# Designing a minibinder against a colicin D immunity protein domain

The starting design is a helical minibinder of 87 residues that rests on its target, a colicin D immunity protein domain-containing protein, mainly through helix 5.

Target sequence: MAAAWAAFDESLRMQNGFDEELYVSFKQSLQACTDAWATLDAIPRLGVNILVDVFAATEANADLYEGESADRVMEAAYELHNLIGECVALS

Starting binder sequence: PSKEFKKLAKKLQESGSESALEKFLKQFEKDYPNAYKTLMKNLKKNAPTAEGAKKVIDAMAKDSDDIDDDTVKLIVPILAPYLPILA

The two are predicted to dock like this:
Amino acid sequence: MAAAWAAFDESLRMQNGFDEELYVSFKQSLQACTDAWATLDAIPRLGVNILVDVFAATEANADLYEGESADRVMEAAYELHNLIGECVALS
Amino acid sequence: PSKEFKKLAKKLQESGSESALEKFLKQFEKDYPNAYKTLMKNLKKNAPTAEGAKKVIDAMAKDSDDIDDDTVKLIVPILAPYLPILA
């Protein structure tokens, strides 16, 4: 999760466009955290420290792009926001 | 497992910090070098998925000759929440 986030975020920041493989890899690692944490009353602070910045960082990177590329980055920001909400949800 | 190993395992469970994780992993390498090597090798090889994390744990339990089943049962619930973060 940490490395996959850093790779996706850095790729956007370096203006390499929207890398679908890095995005899928990050979503898979986020799902692994969701699955591992589903039965826990408390989750690792290390994971929370990474997740709290994801939406804002991805939204900020959308400003580096225009047109369809910016739209794709914003779509990813909202999708990740929803997946993170599910990851930390009490259930 | 040594007294220092148990202390660092408990501290990781209570704190959840990166520093506590690093100290625990350093002690784990000292006390169980083959299990540690198997764990780290399989973290780099496996997909960052729940199935990948299970394979990492299973490989450590099966392929390591320096760690007993009771110690594996102790550390699995402590490490399991961190494995998908680190993978």

In that helix, binder P81 and Y82 lie against target P44, binder P84 covers target A32 and C33, and binder I85 nestles among target W37, P44, L46 and G47. Farther off, binder E18 meets target L46, and binder P48 meets target S29. All structures and changes in binding here are computed, not measured.

## Helix 5 and the surrounding scaffold

Step 1. How would you characterise the effect of the binder mutation Y82I on binding?

Prediction: Favourable; modelled binding improves. Tyrosine touches target P44 and L46, whereas isoleucine keeps only P44. New backbone hydrogen bonds join binder S15 to target R45, and binder A87 to target A2 and A3, so the smaller side chain may let the chains settle closer. Y82I is carried forward.

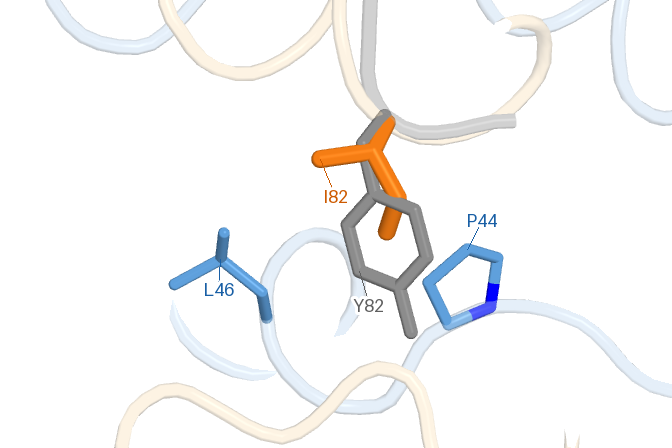
Y82I beside target P44 and L46, with the old side chain gray, the new one orange and target residues blue. Here and below, any dashes link polar atoms that lie close in one sampled model; only those that persist from model to model count as bonds in the text.

Step 2. Is the P81G variant predicted to bind more strongly than the best design so far?

Prediction: No, it appears to bind more weakly. Glycine preserves the backbone hydrogen bond to target W37 but has no ring to lay against target L40. Its flexibility may also loosen helix 5. Proline stays.

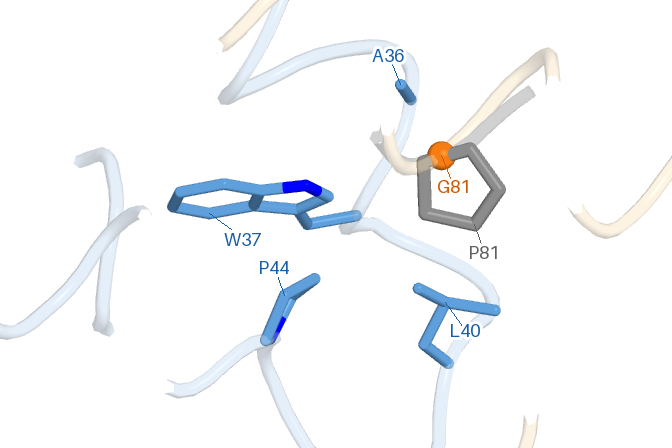
P81G near target A36, W37, L40 and P44.

Step 3. Could you tell me whether the E14D variant loses or gains predicted affinity?

Prediction: Neither gain nor loss. This helix 1 position makes no lasting contact with the target as either residue, and shortening it preserves the charge. The mutation is not kept.

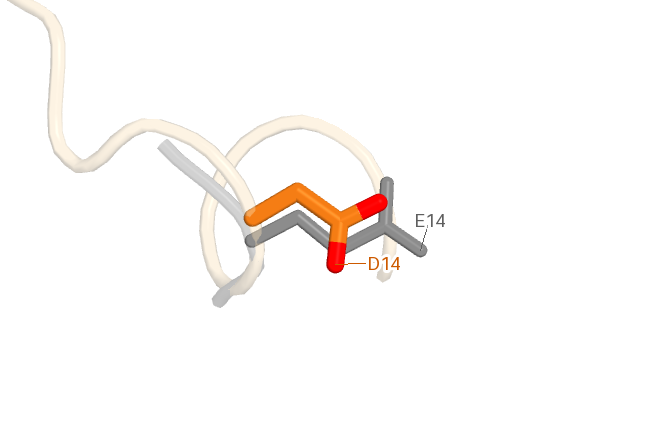
E14D, with no target residue close enough to be drawn.

Step 4. Are Q13L, A35G and P84I together favourable or unfavourable for binding?

Prediction: Strongly unfavourable. The variant cannot be placed reliably on the target. Of the original residues, only P84 holds steady contacts, covering target A32 and C33 and bonding to the backbone of target M1. Replacing it could spoil that fit, but glycine could also weaken helix 3, and the causes cannot be separated. None is kept.

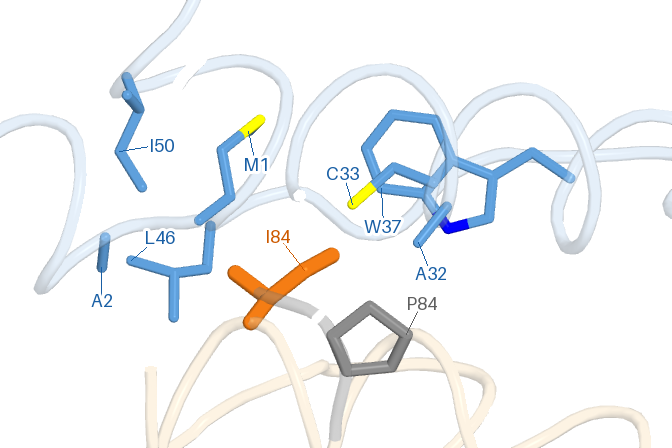
P84I amid target residues including M1, A32, C33 and W37.

Step 5. Relative to the best design so far, would A80M, L83I and A87L together be expected to raise or lower binding?

Prediction: Raise it, most likely. In helix 5, position 80 still only grazes target A36, and 83 still has no steady partner. Terminal L87 keeps the backbone hydrogen bond to target M1 but loses those to A2 and A3, while binder P48 gains one to target S29. These mixed changes do not clearly explain the gain. All three mutations are carried forward.

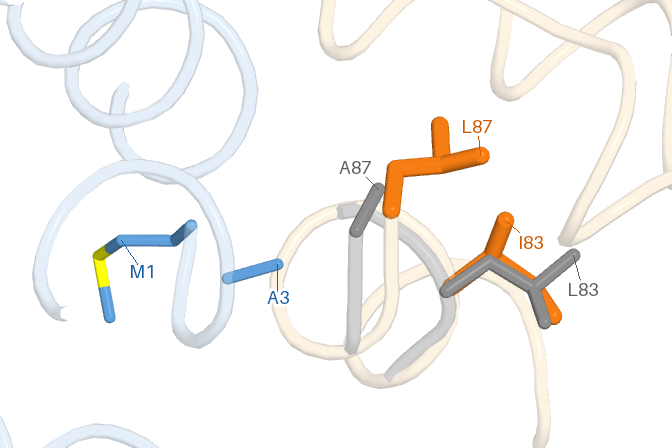
A87L and L83I, with target M1 and A3.

Step 6. What effect on binding is expected from combining G16W, A50W and P81W?

Prediction: Very unfavourable; modelled binding suffers greatly, and no dependable bound arrangement emerges. Beforehand, loop residue G16 bonds to the backbone of target R45 and L46, A50 in helix 4 brushes target A32 and D35, and P81 fits against target L40 and P44. Tryptophan is probably too bulky for at least one of these sites. The set is dropped.

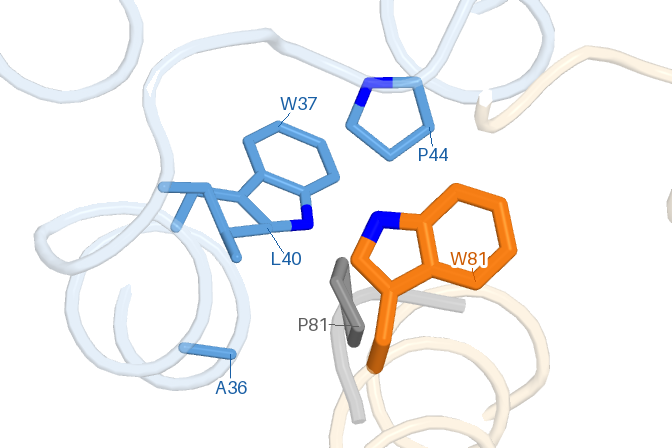
P81W near target A36, W37, L40 and P44.

## Around target P44, R45 and L46

Step 7. Is the S15T variant predicted to bind more strongly?

Prediction: No, it appears comparable. At the end of helix 1, either residue forms a hydrogen bond with target R45. That bond joins backbone to backbone, so an extra methyl group plausibly matters little. Serine stays.

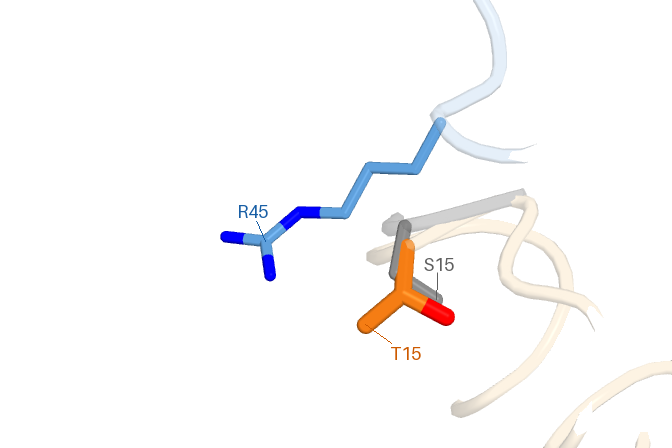
S15T beside target R45.

Step 8. Does the reversal I82Y lose or gain predicted affinity relative to the best design so far?

Prediction: It loses affinity. Both residues lie against target P44, but with tyrosine the backbone bond between binder S15 and target R45 disappears. This mirrors step 1 and suggests that the aromatic ring hinders the neighbouring segment's approach. Isoleucine stays.

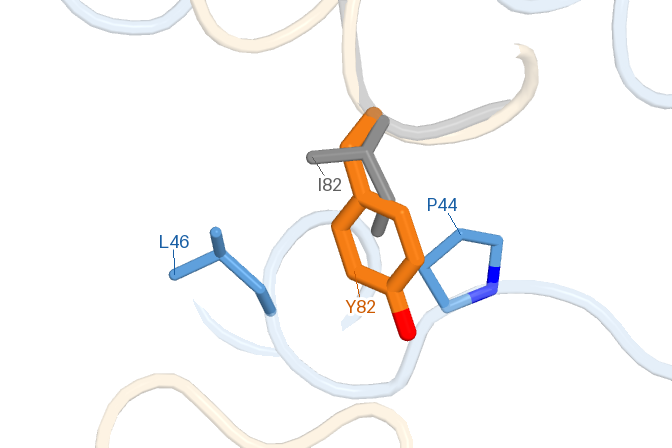
I82Y beside target P44 and L46.

Step 9. Is S17L favourable or unfavourable for binding?

Prediction: Markedly unfavourable. Serine, in the loop after helix 1, only skims target R45 and L46. Leucine presses against R45, and binder S15 and G16 both lose their backbone bonds to that residue. The added bulk seems to displace the loop, so the mutation is discarded.

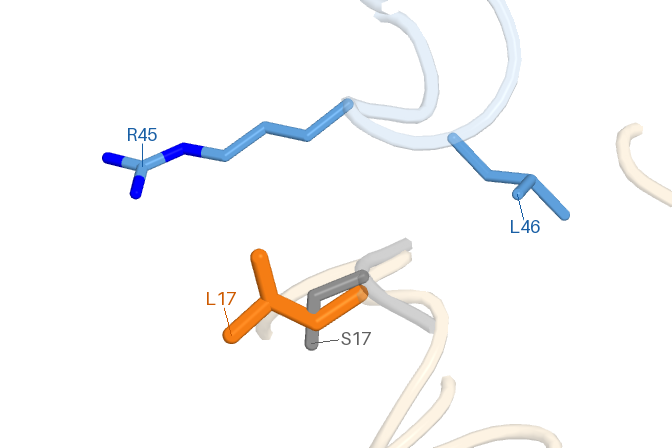
S17L beside target R45 and L46.

Step 10. Would E18Y, P48V and I85K together be expected to raise or lower binding?

Prediction: Lower it sharply, most likely. The variant finds no convincing position on the target. Before the change, E18 in helix 2 grazes target L46, loop residue P48 holds target S29, and I85 fills the nonpolar patch around target W37. Burying a charged lysine there is a likely cost, though this step does not isolate it. None is kept.

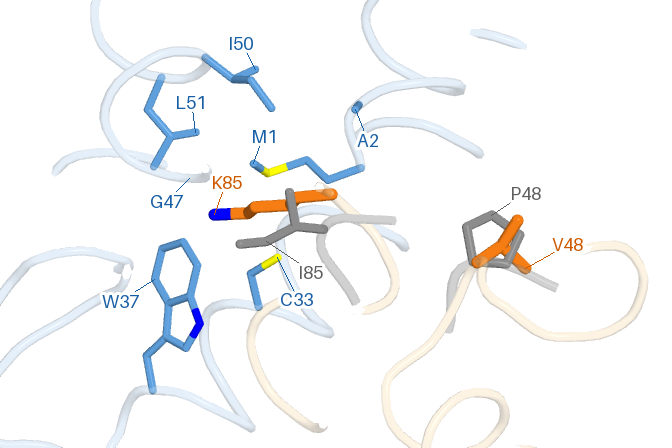
I85K and P48V overlaid on the earlier design's pose, with target residues including C33, W37, G47 and I50.

Step 11. Could you say whether the G16N variant loses or gains predicted affinity?

Prediction: It loses a great deal. Asparagine keeps the backbone bond to target L46 and reaches target P44, but gives up the bond to R45. Binder S15 also loses target R45, and binder I82 loses target P44. The loop probably needs glycine's small size or its unusual backbone angles. Glycine stays.

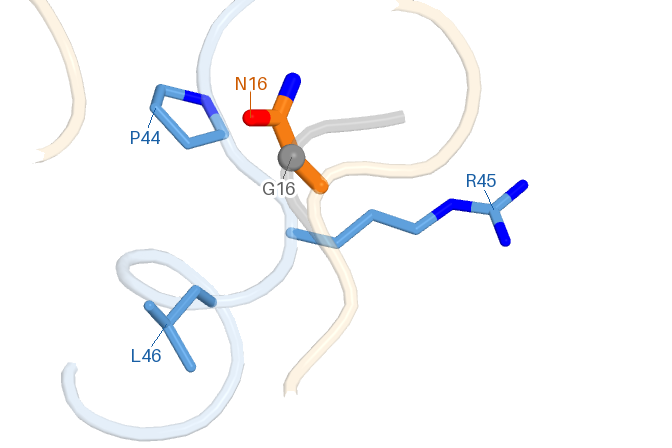
G16N beside target P44, R45 and L46.

## The rim, the central patch and the helices behind them

Step 12. How would you characterise the combined effect of S15T, L21V and A53S?

Prediction: Favourable; modelled binding improves. T15 now only brushes target R45, so the hydrogen bond at this position appears dispensable. V21 in helix 2 grazes target L46, as leucine does. S53 in helix 4 comes into light contact with target A32, and binder T49 settles against target Q28. Since S15T alone looks neutral in step 7, the gain probably involves the other mutations or the combination. All three are carried forward.

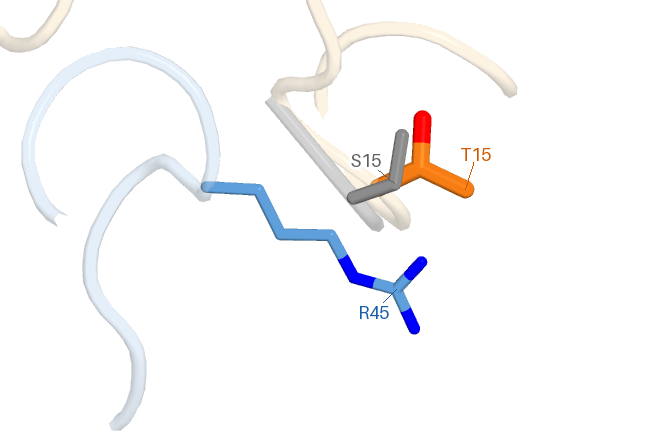
S15T next to target R45.

Step 13. Is the variant with P81T, I82V and L87P predicted to bind more strongly?

Prediction: No, it appears to bind far more weakly, and its placement is uncertain. The mutations alter both P81 and I82, which cover target P44, and remove the backbone NH at position 87, which sits by target M1. Any of these could contribute, and none is kept.

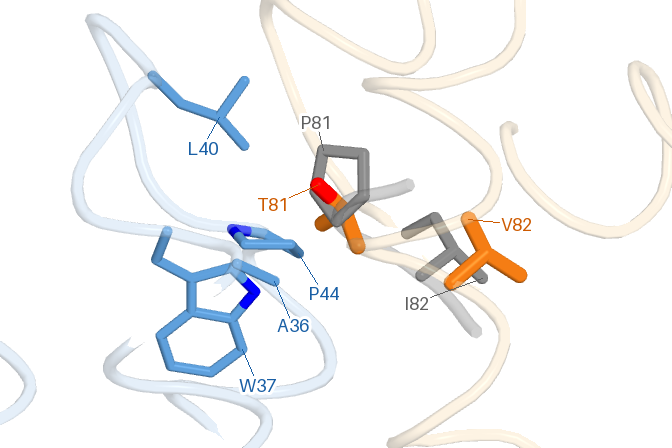
P81T and I82V near target A36, W37, L40 and P44.

Step 14. Is I85V favourable or unfavourable for binding?

Prediction: Severely unfavourable. Isoleucine fits among target W37, P44, L46 and G47 while its backbone bonds to target M1 and A2. Valine is just one carbon smaller, yet yields no trustworthy complex. The patch seems to demand a particular size as well as nonpolar character. Isoleucine stays.

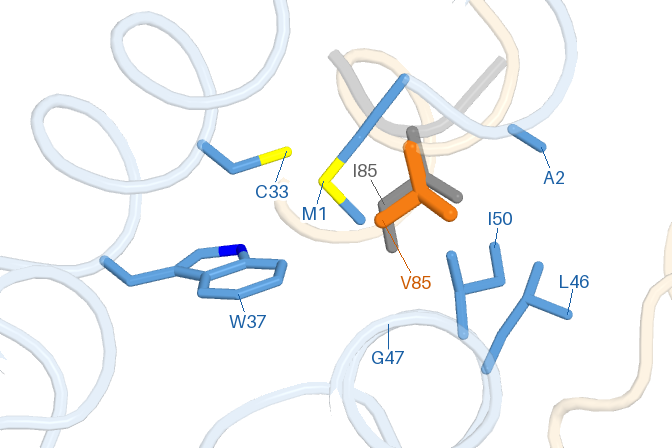
I85V amid target residues including W37, L46, G47 and I50.

Step 15. Would F28M be expected to raise or lower binding?

Prediction: Lower it greatly, most likely. F28 in helix 2 has no steady target contact, yet the variant has no reliable binding position. Interface contacts do not explain this; the ring may support the binder's own fold. Phenylalanine stays.

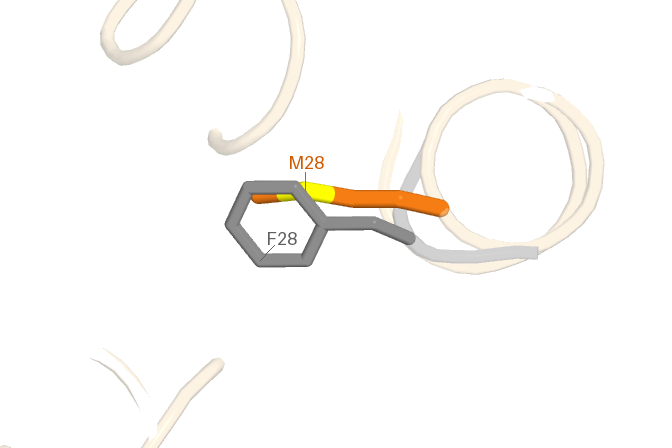
F28M overlaid on the earlier design's pose, with no target residue near enough to be drawn.

Step 16. What effect on binding is expected from T15S, S53A and I82Y together?

Prediction: Very unfavourable; modelled binding suffers badly. Position 15 still skims target R45 and 82 still meets target P44, while 53 loses its light touch on target A32. So small a shift hardly explains the drop, although steps 1 and 8 make tyrosine a suspect. The reversals are dropped.

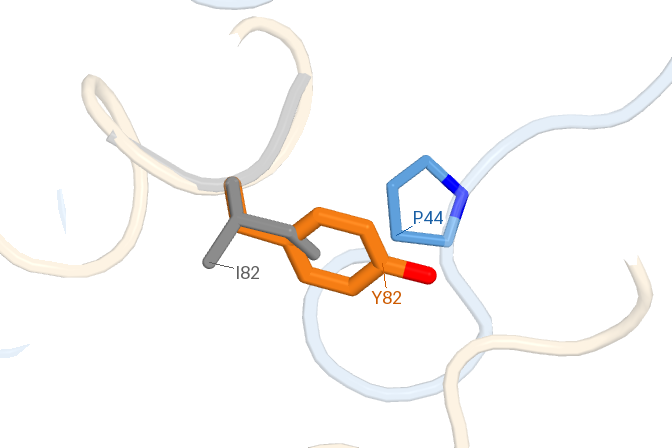
I82Y beside target P44.

## The interface as a whole

The best design overall comes from step 12. It carries S15T, L21V, A53S, A80M, Y82I, L83I and A87L, and is predicted to bind far better than the start, with a confidently modelled interface.

Final binder sequence: PSKEFKKLAKKLQETGSESAVEKFLKQFEKDYPNAYKTLMKNLKKNAPTAEGSKKVIDAMAKDSDDIDDDTVKLIVPILMPIIPILL

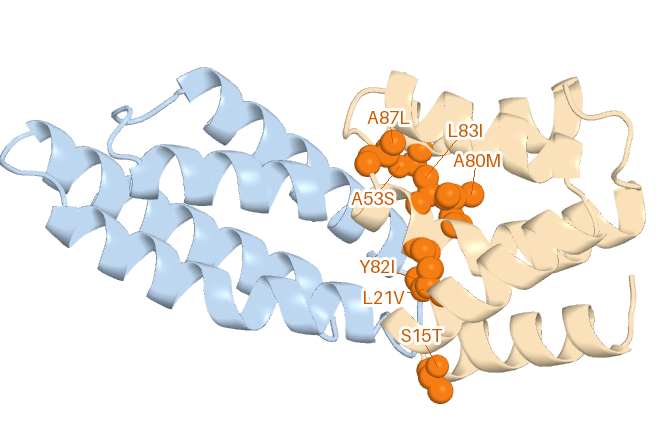
The final complex, with the target pale blue, the binder pale orange and side chains that differ from the start as orange spheres.

The predictions favour a closely fitted, nonpolar helix 5 on the binder: proline at 81 against target L40 and P44, isoleucine rather than tyrosine at 82, and isoleucine at 85 beside target W37, where even valine falls short. Binder P84 and P48 also carry contacts, although they are changed only alongside other residues. Binder T49 and A50 extend the rim to target Q28 and D35.

The predictions also favour a compact loop, with glycine at 16 and a small residue such as serine at 17, so that the binder's backbone can pair with target R45 and L46. They argue against adding bulk to that loop, trimming P81 or I85, or assuming that a residue such as binder F28 is free to change because it has no steady contact with the target.